The target is an integrase from Bacillales, possibly a single domain of it: MGQETITLTTTELKKVLVIEKLVAKSLTSEDAATALGLSKRQVLRLKARYIKEGAKGIVHKNRGRKPSHTIPESIREQVVSLYEQKYYGSNNSHLSELLEEHEQLDLSVSSVRRILVVRFLNSVT

The starting design is a minibinder of 63 residues: SEIDLMLSKLRRAVERGDEFSERYIQMFKNIVGDELSEEQMKEFLEIMELHRKVRAIQELLNQ

Modelled complex:
């Protein structure tokens, strides 16, 4: 009994199921992006990894990724700092992509949006 | 709604001529600009026009 099993979080299982539908052409890339809270570019990369590696390509990439409502304050402060210093002017989808690609922060579009909305509400009195 | 709260705060900042109004307008647009209903877009455009008027008045007073 030496085989390792893949342990999937609820979020990882959702990604696999949605990407399976995308690969089967039962779902558009836009709908998959909406369902997963990711940019279209992130979805297409997940699709490519799924085709190449199956579920392992999706689970391994996102290991340790936290749900948006449990994101540590230090990470939220980091996102705000990066937005204000490096990525100002980006929309939520683009910022999510930039954080993943350049900062190794895997945050959903909805998480990025919520962090910045809170920042806006706190800044504008 | 959350966006309506943001619009309310944005309008008040613009009305008072807040020195950071331009930044707040740009933040709002970047964060939720793609999510606005037709009514919310109309209000945002009104706020942008108000901003232009307030800035023009401020510039005249500084001459």
């Amino acid at each position: 009994m030496g085989q390792e099993t893949i342990t999937l979080t609820t979020t990882e299982l959702k990604k696999v199921l949605v990407i399976e539908k995308l690969v089967a052409k039962s779902l558009t890339s836009e709908d998959a992006a909406t369902a997963l809270g990711l940019s279209k570019r992130q979805v297409l990369r997940l699709k490519a990894r799924y085709i190449k590696e199956g579920a392992k390509g999706i689970v391994h990439k996102n290991r340790g990724r936290k749900p948006s409502h449990t994101i540590p304050e230090s990470i939220r402060e980091q996102v705000v700092s990066l937005y204000e210093q490096k990525y100002y002017g980006s929309n939520n989808s683009h910022l999510s992509e930039l954080l993943e690609e350049h900062e190794q922060l895997d945050l959903s579009v909805s998480s990025v949006r919520r962090i910045l909305v809170v920042r806006f509400l706190n800044s504008v009195t | 709604s959350e966006i309506d709260l943001m619009l309310s705060k944005l309008r008040r900042a613009v009305e008072r001529g807040d020195e950071f109004s331009e930044r707040y307008i740009q933040m709002f647009k970047n964060i939720v600009g793609d999510e606005l209903s037709e009514e919310q877009m109309k209000e945002f455009l009104e706020i942008m026009e108000l901003h232009r008027k307030v800035r023009a008045i401020q510039e005249l007073l500084n001459q």

The site has two neighbouring parts. One is a helix near the end of the target chain, with positively charged R113 and R114 followed by a hydrophobic patch of L116, V117, F120 and L121. The other is the loop from Y88 to N91, flanked by Y83, E84 and N92. The binder's first helix lies against the hydrophobic patch, and its second reaches both patch and loop.

Every structure and binding effect here is computed, not measured in a laboratory. Each variant is built on the best design so far, called the incumbent, and compared with it.

Q: What does I31E do? In the binder's second helix, I31 rests against target L116 and makes a backbone hydrogen bond to N92.

A: The variant is predicted to bind far worse. It cannot be placed on the target with confidence, so its contacts are uncertain. A charge is probably costly in a spot where a hydrophobic side chain sat against a leucine.

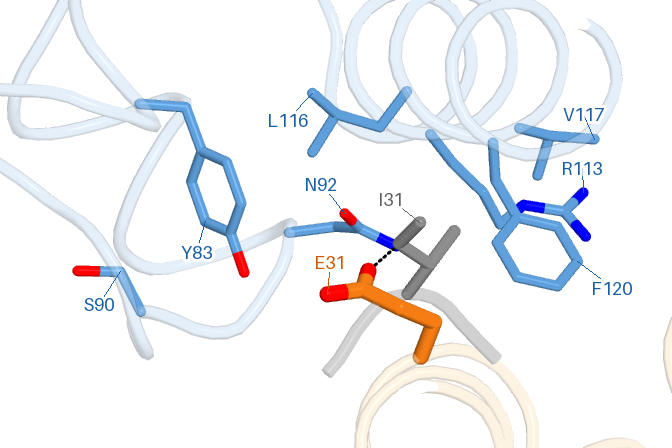
I31E, with the old side chain in gray, the new one in orange and target residues, including N92, L116 and V117, in blue. Dashes in these pictures mark polar contacts in a single prediction; only those that persist from model to model count as bonds in the text.

Q: What about K42R, on the binder's third helix, where lysine has no steady contact with the target?

A: Computed binding is about the same, and the change is not kept. Arginine finds no lasting partner either. Binder M27 gains a backbone hydrogen bond to target Y88, with no evident benefit.

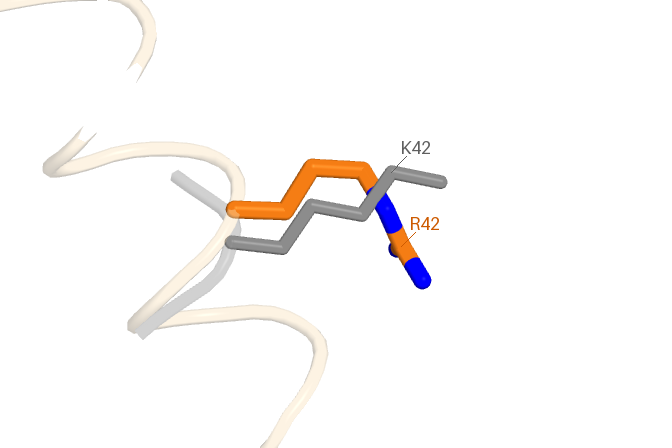
K42R, with no target residue near enough to be drawn.

Q: Binder R16, in the first helix, only grazes target T125. How does R16Q fare?

A: It comes out level in the prediction, so the incumbent stays. Glutamine makes no steady contact, which suggests that the brush with T125 contributes little.

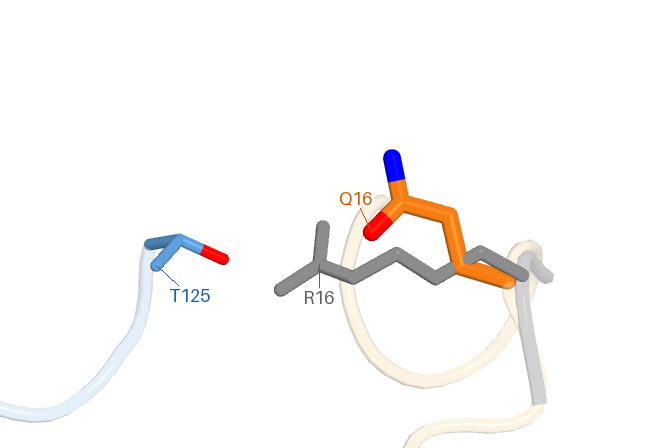
R16Q beside target T125.

Q: Binder N30, in the second helix, sits against G89 in the target loop. What happens with N30F?

A: The modelled interface deteriorates sharply. Phenylalanine reaches target Y83, S90, N91, N92, L95 and L116. Elsewhere, binder E2 gains a salt bridge to R114 and binder M27 meets L116, while binder E35 stops packing against R113. The bulky ring may force the binder to sit differently, so more contact need not mean a better fit.

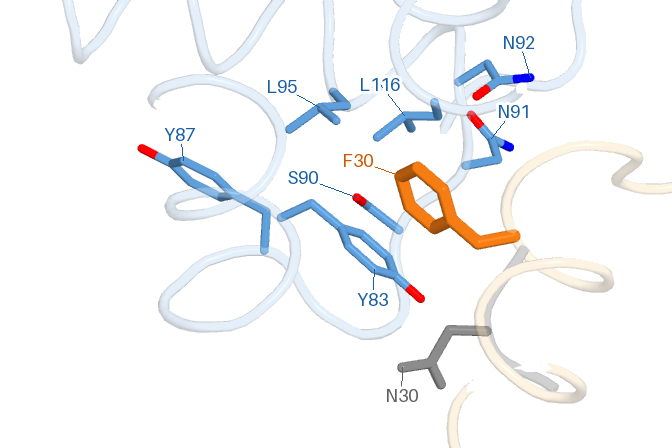
N30F among target residues including Y83, S90, N91, N92, L95 and L116.

Q: And N30R, at the same position next to target G89?

A: It comes out behind in the prediction. Arginine lies against target Y88 and G89 without forming a hydrogen bond or salt bridge. Its length or its positive charge may suit this loop poorly.

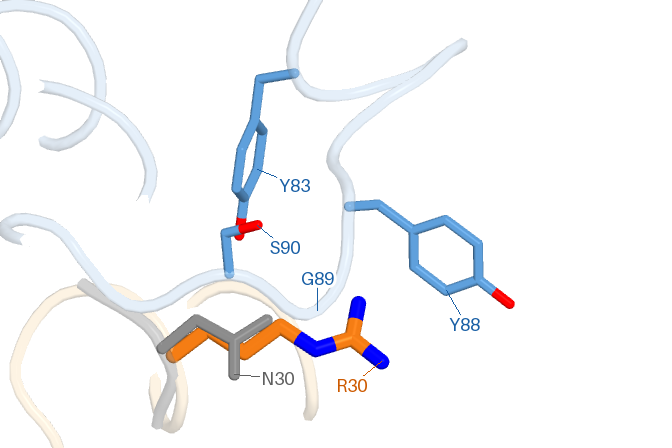
N30R with target Y83, Y88, G89 and S90.

Q: Binder R23, in the second helix, leans on target Y88 and makes a backbone hydrogen bond to it. What does R23Y do?

A: Computed binding goes up, and this variant becomes the incumbent. Tyrosine keeps both kinds of contact with Y88, and binder E2 picks up a salt bridge to target R114. A rigid aromatic ring plausibly fits against Y88 better than a flexible arginine does.

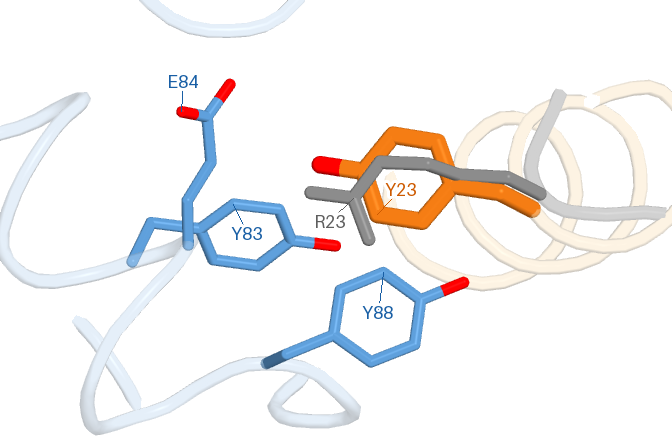
R23Y with target Y83, E84 and Y88.

Q: What if Y23M replaces the binder ring that now meets target Y88?

A: The variant scores far below the incumbent. Methionine hardly reaches Y88, and the backbone hydrogen bond is gone. Being hydrophobic does not seem to be enough here.

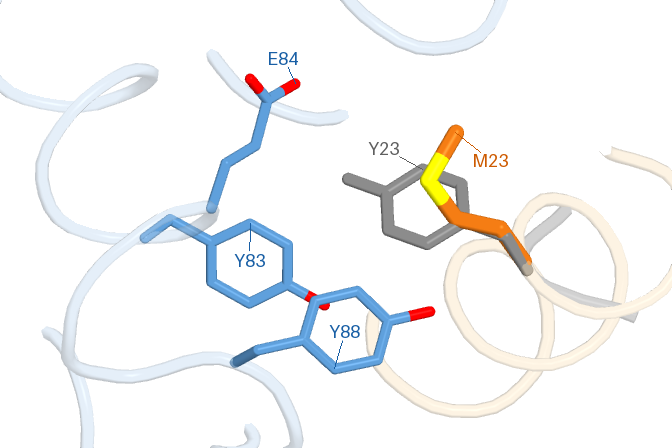
Y23M with target Y83, E84 and Y88.

Q: Binder E2, in the first helix, forms salt bridges with target R113 and R114 and touches V117. How does E2I compare?

A: The prediction hardly moves, and E2 stays. Isoleucine gives up those contacts and settles against target L121. The new hydrophobic contact may offset the loss, or the salt bridges may be worth little to begin with.

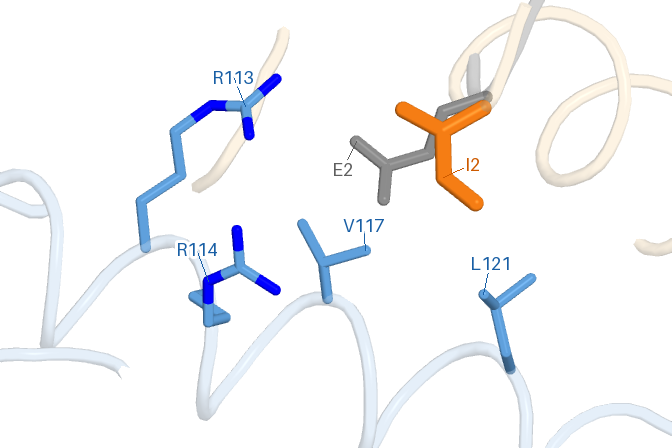
E2I with target R113, R114, V117 and L121.

Q: Binder K9, also in the first helix, lies along target L121 and V124 and hydrogen bonds to the backbone of V124. What follows from K9W?

A: Computed binding drops steeply. Tryptophan touches V124 and T125 but loses L121 and the hydrogen bond, although binder R16 now bonds to the V124 backbone. Lysine probably fits because it combines a slim hydrocarbon stem for packing with a polar tip.

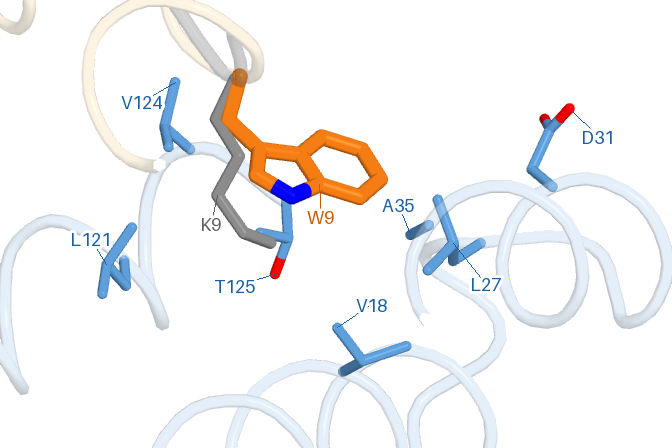
K9W, with the old binder laid onto the new pose and target residues including L121, V124 and T125.

Q: Binder Q26, in the second helix, rests on target Y88. What is the effect of Q26G?

A: The variant is predicted to bind better, making R23Y+Q26G the incumbent. Glycine only skims Y88, so the contacts do not explain the gain. Removing the side chain might let the helix settle against the loop, despite glycine's usual cost to helix stability.

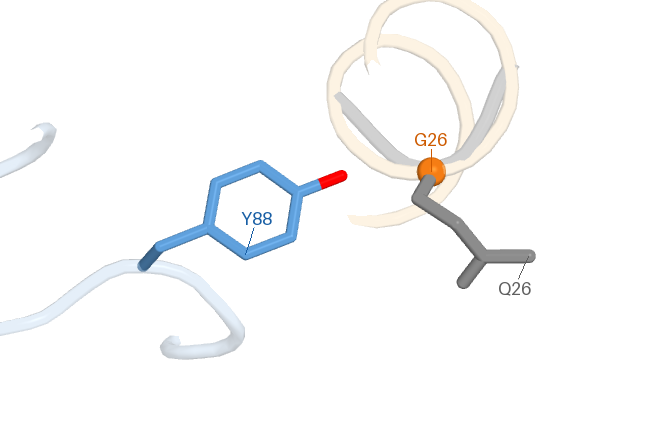
Q26G beside target Y88.

Q: With G26 in place, binder Y23 still has its packing and backbone hydrogen bond with target Y88. How does Y23I do?

A: It falls far behind in the prediction. Isoleucine loses the hydrogen bond and nearly all contact with Y88, and binder M27 comes away from target Y83. A short, branched side chain seems a poor substitute for a flat ring.

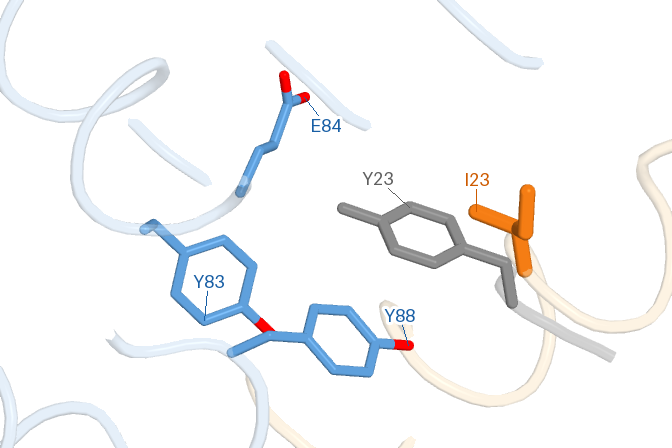
Y23I with target Y83, E84 and Y88.

Q: What does N30S do to the binder position that lies against target G89?

A: Predicted binding is essentially unchanged, and the incumbent keeps N30. Serine holds the G89 contact and adds a hydrogen bond to target Y83. A small polar residue appears to be tolerated, though that bond alone brings no clear gain.

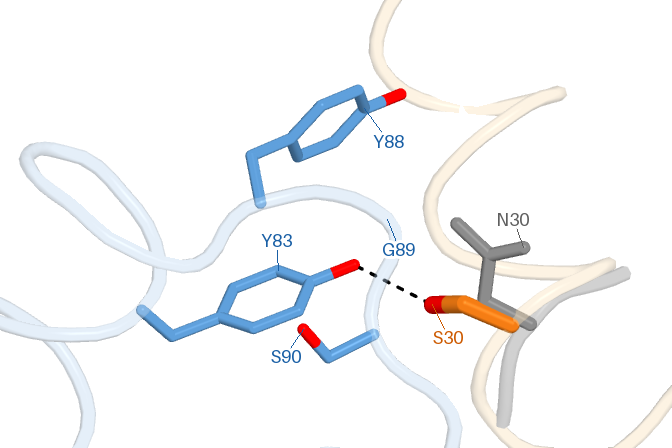
N30S with target Y83, Y88, G89 and S90.

Q: And Y23L, which swaps the binder tyrosine at target Y88 for leucine?

A: This variant is predicted to bind much worse. Leucine retains both the packing and the backbone hydrogen bond with Y88, but binder M27 loses touch with target Y83 and R119. The tyrosine ring may also help seat the neighbouring turn of the helix.

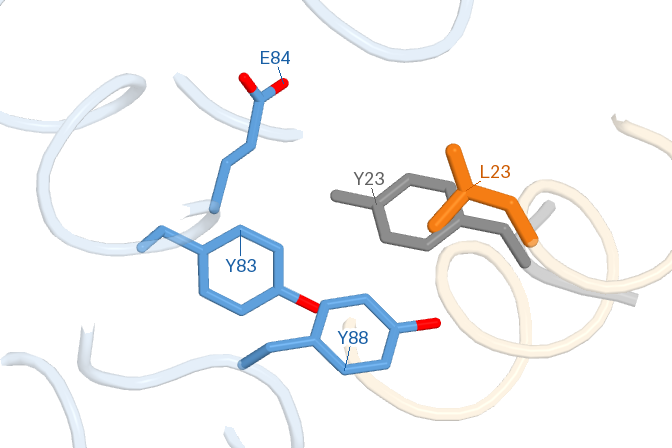
Y23L with target Y83, E84 and Y88.

Q: In the incumbent, binder I31 touches target L116 and V117 and makes a backbone hydrogen bond to N92. What happens with I31N?

A: Computed binding goes down by a wide margin. Asparagine keeps the backbone bond and adds its own hydrogen bond to N92, but leaves L116 and V117. Together with I31E, this suggests that hydrophobic packing is what this side chain supplies.

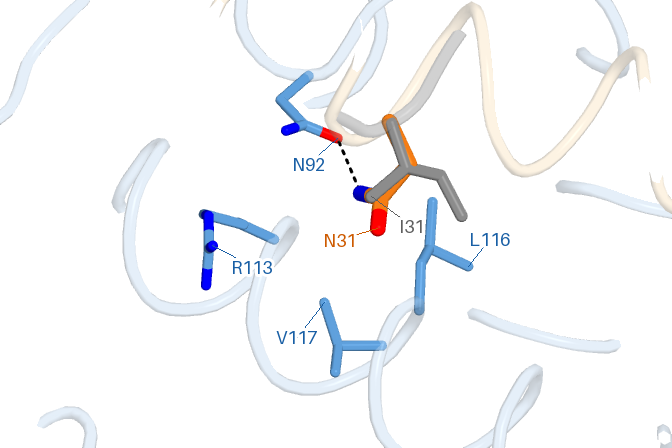
I31N with target N92, R113, L116 and V117.

Q: Binder E35, in the second helix, lies against target R113 and forms a salt bridge with it. What about E35Q?

A: The variant scores below the incumbent. Glutamine still touches R113, but a hydrogen bond replaces the salt bridge, and binder E2 loses its own bridge to R113. Since the two side chains have similar shapes, the missing charge is the likely cause.

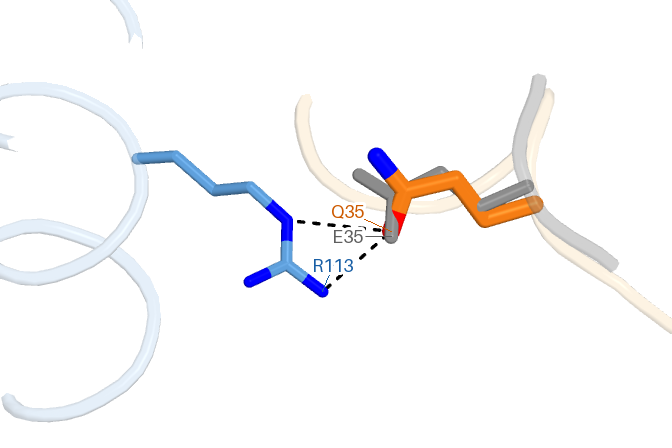
E35Q beside target R113.

Q: Binder I3, in the first helix, makes only glancing contact with target R113. How does I3F fare?

A: The modelled interface deteriorates badly. Phenylalanine also just brushes R113, so its own contacts do not explain the result. Binder N30 gains contact with target S90, but R113 loses its salt bridge with binder E2 and its packing with binder E35. The larger ring may disturb that arrangement indirectly.

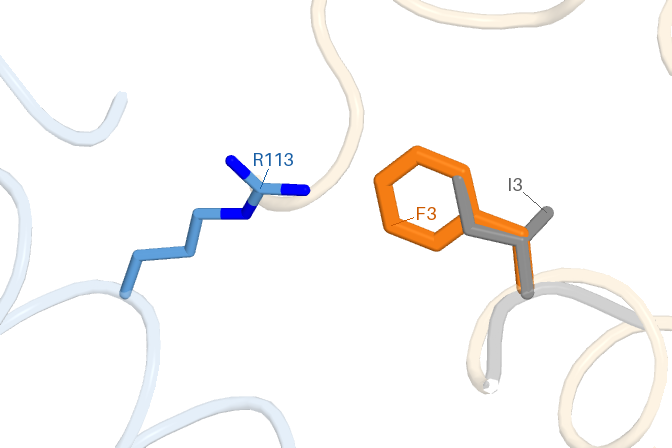
I3F beside target R113.

Q: What does N30D do, giving the binder residue at target G89 a negative charge with little change in size?

A: It comes out ahead in the prediction and becomes the incumbent. Aspartate hydrogen bonds to target Y83 and the backbone of G89, and nestles against Y83, G89 and S90. Binder Y23 also gains a hydrogen bond to target E84. A compact, charged group probably engages the loop more fully than asparagine or serine, without the bulk of phenylalanine or arginine.

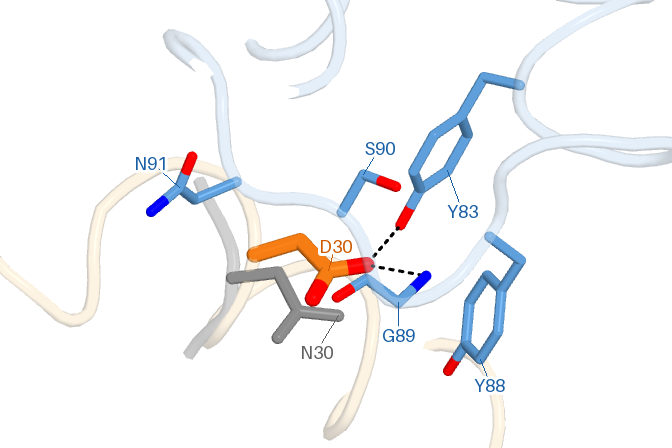
N30D with target Y83, Y88, G89, S90 and N91.

The best design overall is R23Y+Q26G+N30D. It is predicted to bind far better than the starting design, and its interface is modelled with confidence.

Its sequence is: SEIDLMLSKLRRAVERGDEFSEYYIGMFKDIVGDELSEEQMKEFLEIMELHRKVRAIQELLNQ

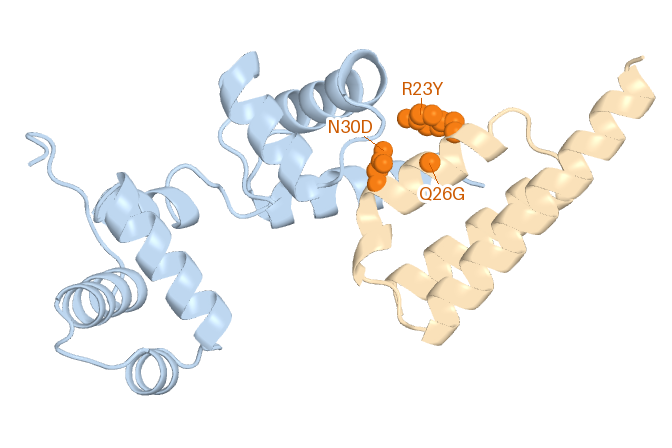
The whole final complex, with the target in pale blue, the binder in pale orange and the side chains that differ from the start as orange spheres.

What does this target want from a binder? The predictions favor hydrophobic cover for the patch on its helix. Binder L5, M6, L10, M27 and F28 provide much of it around target V117, F120 and L121, though their role rests on modelled contacts alone. Binder position 31 favors a hydrophobic side chain such as isoleucine against target L116 and V117, and position 9 favors lysine over tryptophan beside target V124.

At the target loop, the predictions favor tyrosine at binder position 23 against Y88, glycine over glutamine at position 26, and a short, acidic aspartate at position 30 facing Y83 and G89. Near target R113, they favor a negative charge at binder position 35. Binder positions 2, 16 and 42 each tolerate the one substitution tried.

The changes to avoid, going by the predictions, are polar or charged residues at binder position 31, aliphatic ones at 23, large ones at 30, bulky aromatics at 3 and 9, and loss of the charge at 35.